Substitutions in a minibinder designed against a UbiC transcription regulator-associated domain-containing protein

Target, a UbiC transcription regulator-associated domain-containing protein from Spirochaetota (possibly a single domain of it): MRLTTREIVFPEGDRQEIEHALSVNQLVDLNGYPLELATTRQIAYRVQRMSTSCERNGDVVSYHLELVGRPELEEEQAWSP

Starting binder, 88 residues, used as the initial reference: SPKLEEEEMRKEMKKVAKSLLREGRALKKLHREGQTTKDDGLFIAANIMKTILFLLANRKKFGFSKKDIRKLRELKEEIKEAKKELNQ

This is the structural model for those sequences.
Amino acid sequence: MRLTTREIVFPEGDRQEIEHALSVNQLVDLNGYPLELATTRQIAYRVQRMSTSCERNGDVVSYHLELVGRPELEEEQAWSP
Amino acid sequence: SPKLEEEEMRKEMKKVAKSLLREGRALKKLHREGQTTKDDGLFIAANIMKTILFLLANRKKFGFSKKDIRKLRELKEEIKEAKKELNQ
């Protein structure tokens, strides 16, 4: 059985392991947890793309994040219930 | 188990410190790029400061190294300067 490891990759190159799956374009916090309510009063990231690396002991799924600016957060906030 | 819960708490607090350092850098980048307002930036900075002070006050309990403490103190000064700059 192959092990799947998931990680988020910040724009600066820092990596952090996570235990949950994400989707492209998903809005997340600093720890990779999905943000259900968008606000301009927090630091947020968006999954720009994902990649998979085939490693000796399993697959590594990498979620590449980009920092989200005010205009995009305002748009997300307007769509929130 | 109380011992296991305390070890997990210390591990979690070190993660919080690492994320806080990243948060500070992200705020500076957003400010530099005109991607946050004065009010929103000050709100985020205030929350970072509260967390820094909490972590520093409990540094021994959380097992922070001298290097960790130095980084938190440096971030504290950077956030103070950022708040001053945002208020201009």

All structures and binding outcomes described here are computed predictions, with no experimental measurement behind them.

Round 1. Together, A26I and I44L were predicted to weaken binding greatly. In the reference, binder Ala26 (helix 1) lay against target Ile43 and Leu67, and binder Ile44 (helix 2) against target Arg41, Gln42 and Ile43. The variant could not be placed reliably. Added bulk at position 26 or altered branching at 44 may have spoiled the fit around target Ile43.

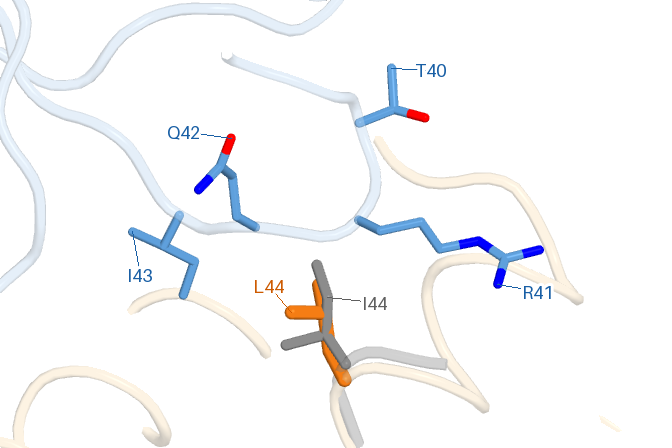
I44L beside target Thr40, Arg41, Gln42 and Ile43, with the old side chain in gray, the new one in orange and target residues in blue. The close-ups each come from a single predicted structure, whose polar contacts are dashed; the description keeps to bonds found in a majority of the models.

Round 2. L27M, Q35E and T36K were predicted to impair binding. The binder's loop residue Gln35 had rested on target Gly69 and hydrogen-bonded to Arg70 through the backbone, whereas binder Leu27 and Thr36 only grazed the target. No dependable complex emerged. The new charges may have unsettled the loop, with Lys36 placed near the like-charged target Arg70.

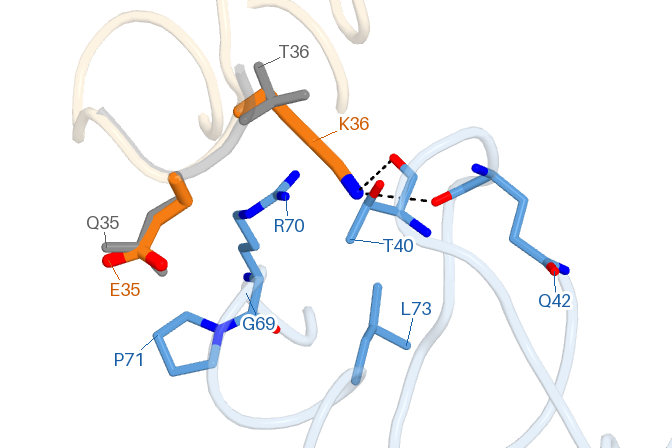
Q35E and T36K near target Gly69, Arg70 and Pro71.

Round 3. R22S, E23S and L27A, all in helix 1, were predicted to weaken binding sharply. Binder Arg22 had covered target Phe10 and Leu30 and hydrogen-bonded to Gln16, while binder Glu23 lay across target Leu30 and Ile43. The variant's position was uncertain, plausibly because the shortened side chains left this nonpolar surface uncovered.

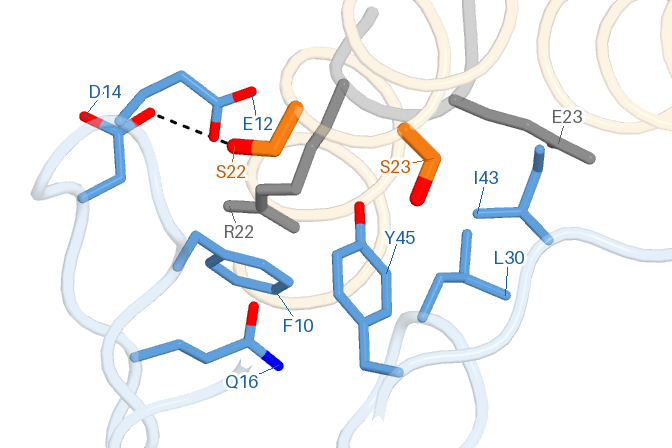
R22S and E23S with target Phe10, Gln16, Leu30 and Ile43.

Round 4. The pair E23I and L27M was predicted to impair binding severely, and the model settled on no clear arrangement. Although binder Glu23 had faced nonpolar target Leu30 and Ile43, isoleucine may have lacked its reach and flexibility. Methionine at binder position 27, which had only brushed target Ile43, could also have been responsible.

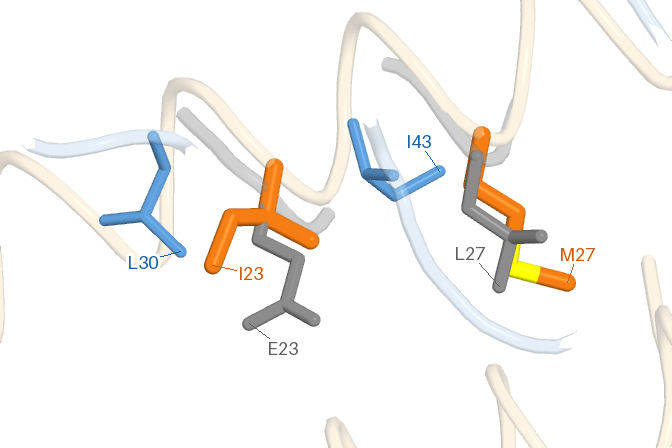
E23I and L27M beside target Leu30 and Ile43.

Round 5. A26E, L27N and L30K were predicted to weaken binding greatly. Binder Ala26 and Leu30 had both contacted target Leu67, with Ala26 also meeting Ile43. No trustworthy placement was obtained. Charged and polar groups pressed against these hydrocarbon side chains would probably shed water without gaining compensating partners.

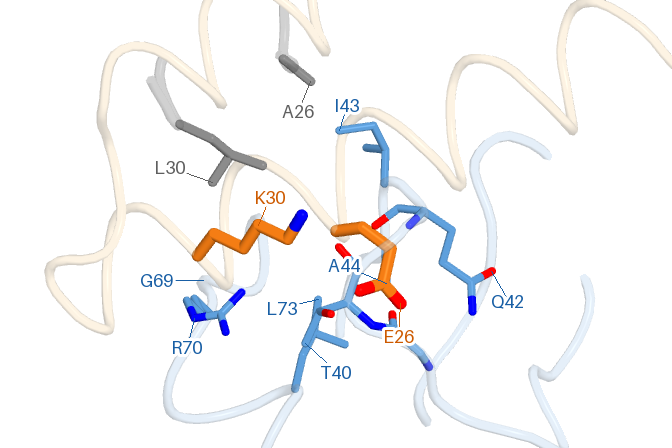
A26E and L30K, overlaid on the reference pose, near target Gln42, Ile43 and Gly69.

Round 6. S19T and I52V were predicted to improve binding, and the variant became the reference. In helix 1, binder Ser19 had hydrogen-bonded to target Asn31; Thr19 instead leaned on target Leu30. Its extra methyl group may have suited that nonpolar neighbor. Binder position 52, in helix 2, made no lasting target contact with either residue, although an indirect contribution could not be excluded.

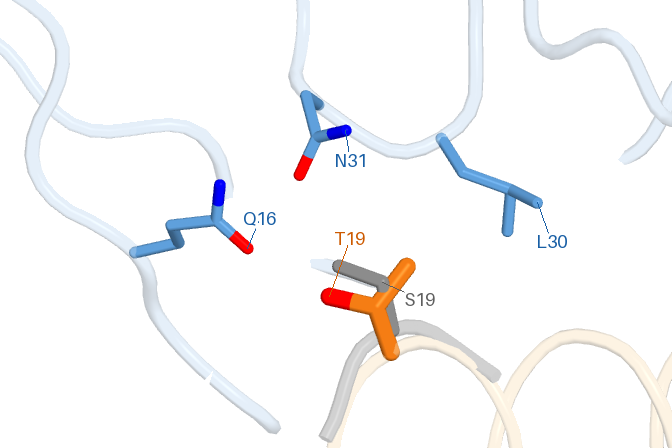
S19T with target Gln16, Leu30 and Asn31.

Round 7. K15N and I44T were predicted to impair binding. Where binder Ile44 had fitted against target Arg41, Gln42 and Ile43, the smaller, more polar Thr44 only skimmed Arg41 and Ile43. The binder's loop also loosened, with Gln35 and Thr37 losing contacts to target Gly69 and Arg70. Binder position 15 had no persistent contact before or after, so lost packing at 44 was the likelier cause.

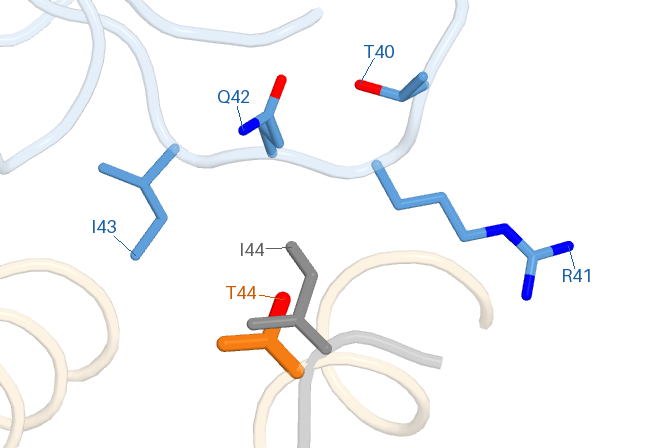
I44T beside target Arg41, Gln42 and Ile43.

Round 8. R22I, H31L and I69V were predicted to strengthen binding, and all were carried forward. Binder Arg22, by then salt-bridged to target Asp14, gave way to an isoleucine that packed against target Phe10, Asp14 and Leu30. Binder Arg25 gained packing and a salt bridge with target Glu12, and binder Lys18 hydrogen-bonded to the backbone of target Arg15. Positions 31 and 69 of the binder stayed clear of the target. A compact nonpolar residue at 22 may have let helix 1 seat better.

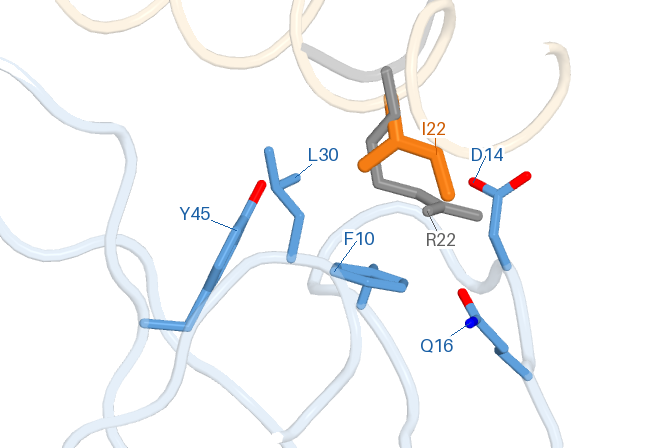
R22I with target Phe10, Asp14, Gln16 and Leu30.

Round 9. K3E and D68E were predicted to leave binding essentially unchanged and were not retained. These binder positions, in helices 1 and 3, had no sustained target contact in either form, consistent with the tolerance of a charge reversal at position 3.

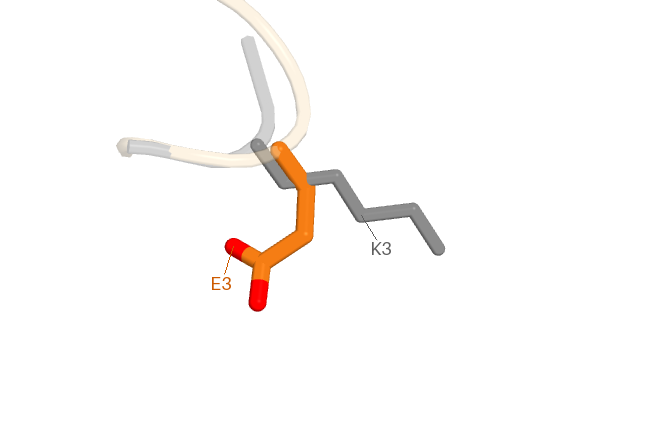
K3E, with no target residue near enough to be drawn.

Round 10. R25Y, D40S and F43L were predicted to impair binding severely. Binder Arg25 had formed salt bridges with target Glu12 and Asp14. In helix 2, binder Asp40 had paired with target Arg41 and Arg70 and hydrogen-bonded to Thr40, while binder Phe43 lay on target Arg41. The variant lacked a credible binding mode, possibly because charge pairing had been removed from both helices at once.

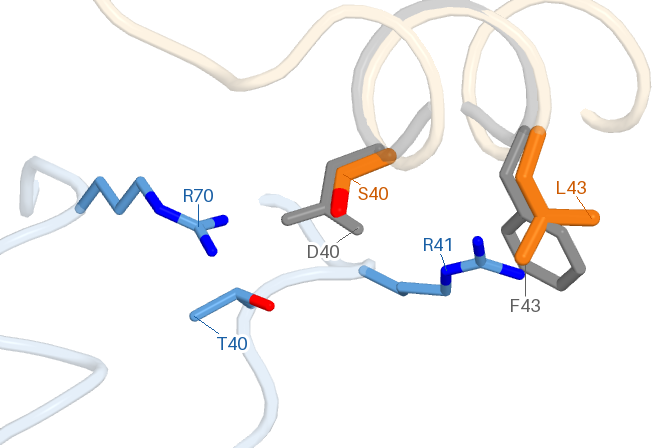
D40S and F43L, overlaid on the reference pose, with target Thr40, Arg41 and Arg70.

Round 11. K29H, F43W and I44Y were predicted to weaken binding substantially. Binder His29 hydrogen-bonded to target Glu12, replacing the contact of Lys29 with target Leu67. Binder Trp43 and Tyr44 kept their predecessors' partners, but binder Ile22, Glu23 and Thr37 lost packing on target Leu30, Ile43 and Arg70, respectively. The larger rings may have propped the binder away from the surface.

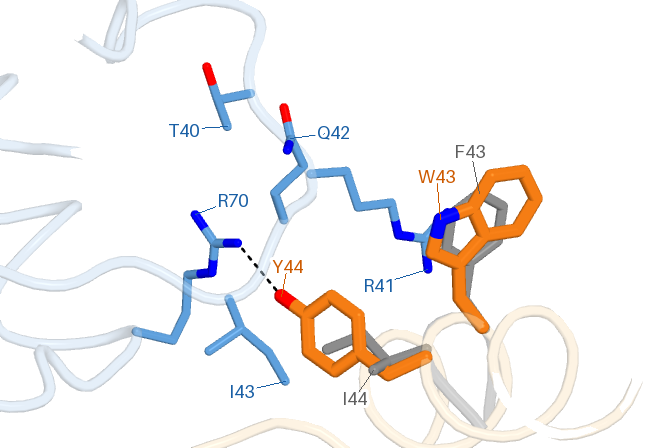
I44Y and F43W near target Arg41, Gln42 and Ile43.

Round 12. L4E with I22R was predicted to impair binding greatly. The restored binder Arg22 lay on target Phe10 and Leu30, salt-bridged to Asp14 and hydrogen-bonded to Gln16. However, the links from binder Lys18 to target Arg15 and from binder Arg25 to target Glu12 disappeared. Binder position 4 remained out of contact. This mirror of round 8 suggested that isoleucine helped through its neighbors, although neither round changed position 22 alone.

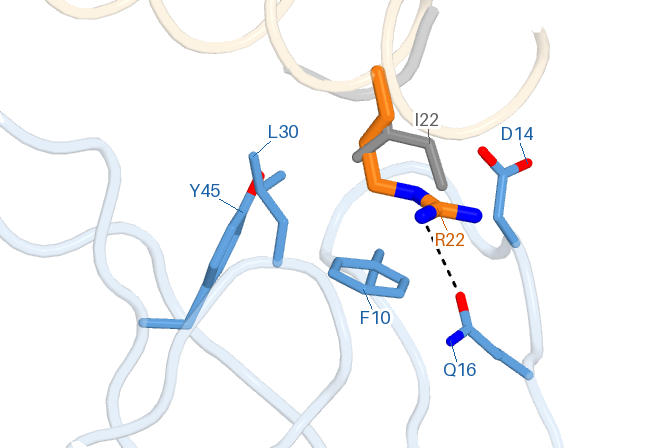
I22R with target Phe10, Asp14, Gln16 and Leu30.

Round 13. The combination of R25E, L30K and F43I was predicted to weaken binding sharply and yielded no convincing complex. Binder Glu25 would probably repel target Glu12 and Asp14, the former partners of Arg25. Binder Lys30 replaced a leucine that had met target Leu67, and binder Ile43 lacked the flat ring that had rested on target Arg41. The separate effects were unresolved.

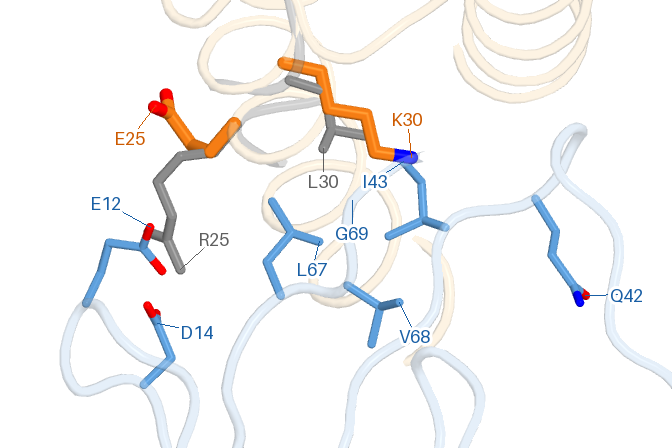
R25E and L30K, overlaid on the reference pose, near target Glu12, Asp14 and Leu67.

Round 14. T19H and I22T were predicted to impair binding substantially. Binder His19 kept the contact with target Leu30 and added a hydrogen bond to Gln16. Binder Thr22 still touched target Phe10 and Leu30 but no longer Asp14. Reduced nonpolar bulk at 22 may have mattered, but these modest contact changes did not account for so large an effect.

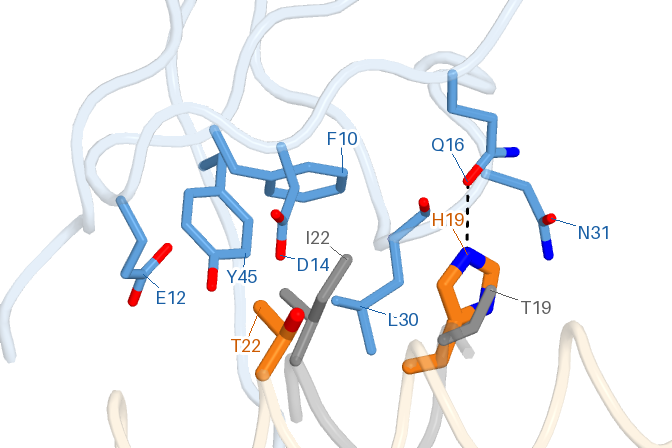
I22T and T19H with target Phe10, Asp14, Gln16 and Leu30.

Round 15. K18Y, Q35H and D39E were predicted to weaken binding. Binder Tyr18 packed against and hydrogen-bonded to target Asp14, giving up the bond from Lys18 to the Arg15 backbone. Binder His35 kept the main-chain pairing with target Arg70 but lost Gln35's other hydrogen bond to it and the contact with Gly69. Binder Glu39, longer than aspartate, formed a salt bridge with target Arg41. The new interactions apparently did not offset those lost.

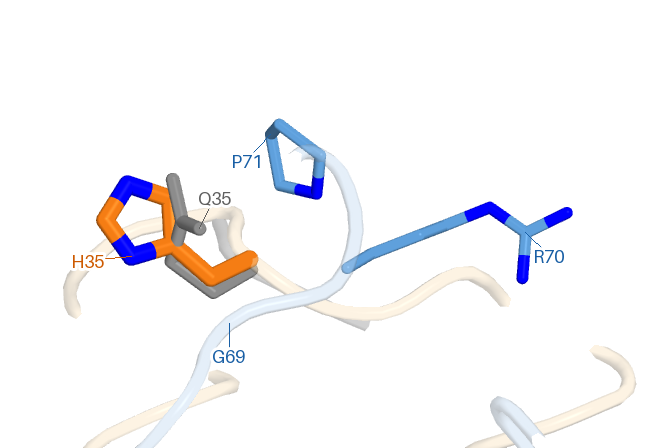
Q35H beside target Gly69, Arg70 and Pro71.

Round 16. E5L, K28R and A82I were predicted to improve binding, making this variant the reference. None of these binder positions, in helices 1 and 3, held a steady target contact before or after. Binder Thr19 gained a hydrogen bond to target Gln16, perhaps through a small shift in the helices, but the contacts did not reveal which substitution was responsible.

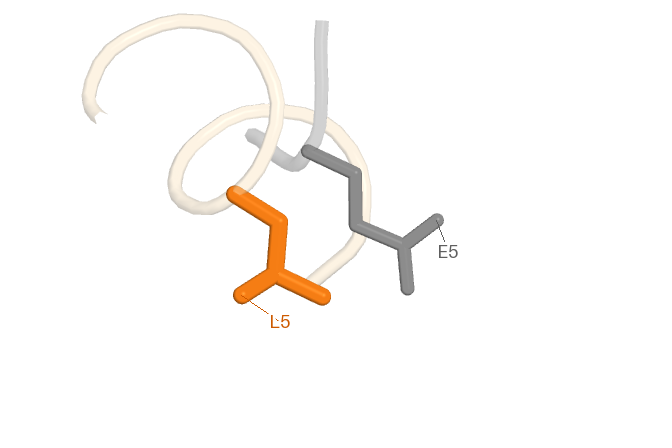
E5L, with no target residue within drawing range.

The best design came from round 16 and carried E5L, S19T, R22I, K28R, H31L, I52V, I69V and A82I. It was predicted to bind far more strongly than the starting binder, with a confidently modelled interface.

Final binder: SPKLLEEEMRKEMKKVAKTLLIEGRALRKLLREGQTTKDDGLFIAANIMKTVLFLLANRKKFGFSKKDVRKLRELKEEIKEIKKELNQ

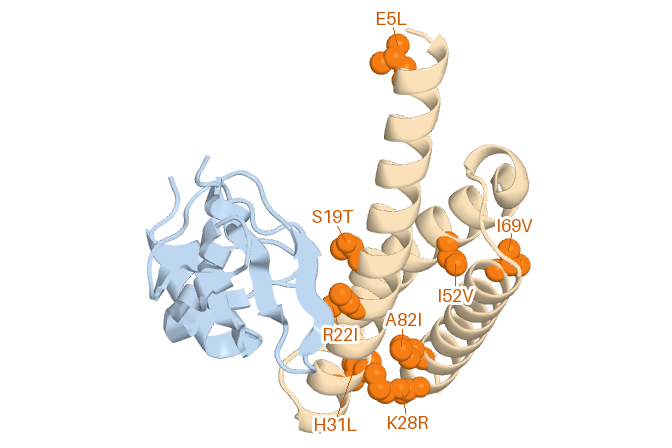
The whole final complex, with the target in pale blue, the binder in pale orange and side chains that differ from the start as orange spheres.

Since substitutions were always combined, preferences at single positions remained inferences. In binder helix 1, the predictions favored threonine at 19 against target Gln16 and Leu30, and a compact hydrophobic residue at 22 against Phe10 and Asp14. They favored Lys18 reaching the target's Arg15 backbone and a positive charge at 25 facing Glu12 and Asp14. The target's nonpolar Leu30, Ile43 and Leu67 were best covered by binder Glu23, a small Ala26, the hydrocarbon stem of Lys29 and a hydrophobic Leu30.

In the binder's loop and helix 2, the predictions favored Gln35 and Thr37 along target Gly69 and Arg70, and an acid at 40 between target Arg41 and Arg70. Phenylalanine at 43 and isoleucine at 44 suited the target stretch from Arg41 to Ile43. The predictions argued against charges at binder positions 26 and 30, loss of charge pairing at 25 and 40, arginine or small polar residues at 22, and resizing or reshaping 43 and 44. Extra hydrogen bonds or salt bridges that came at the expense of existing contacts were also disfavored.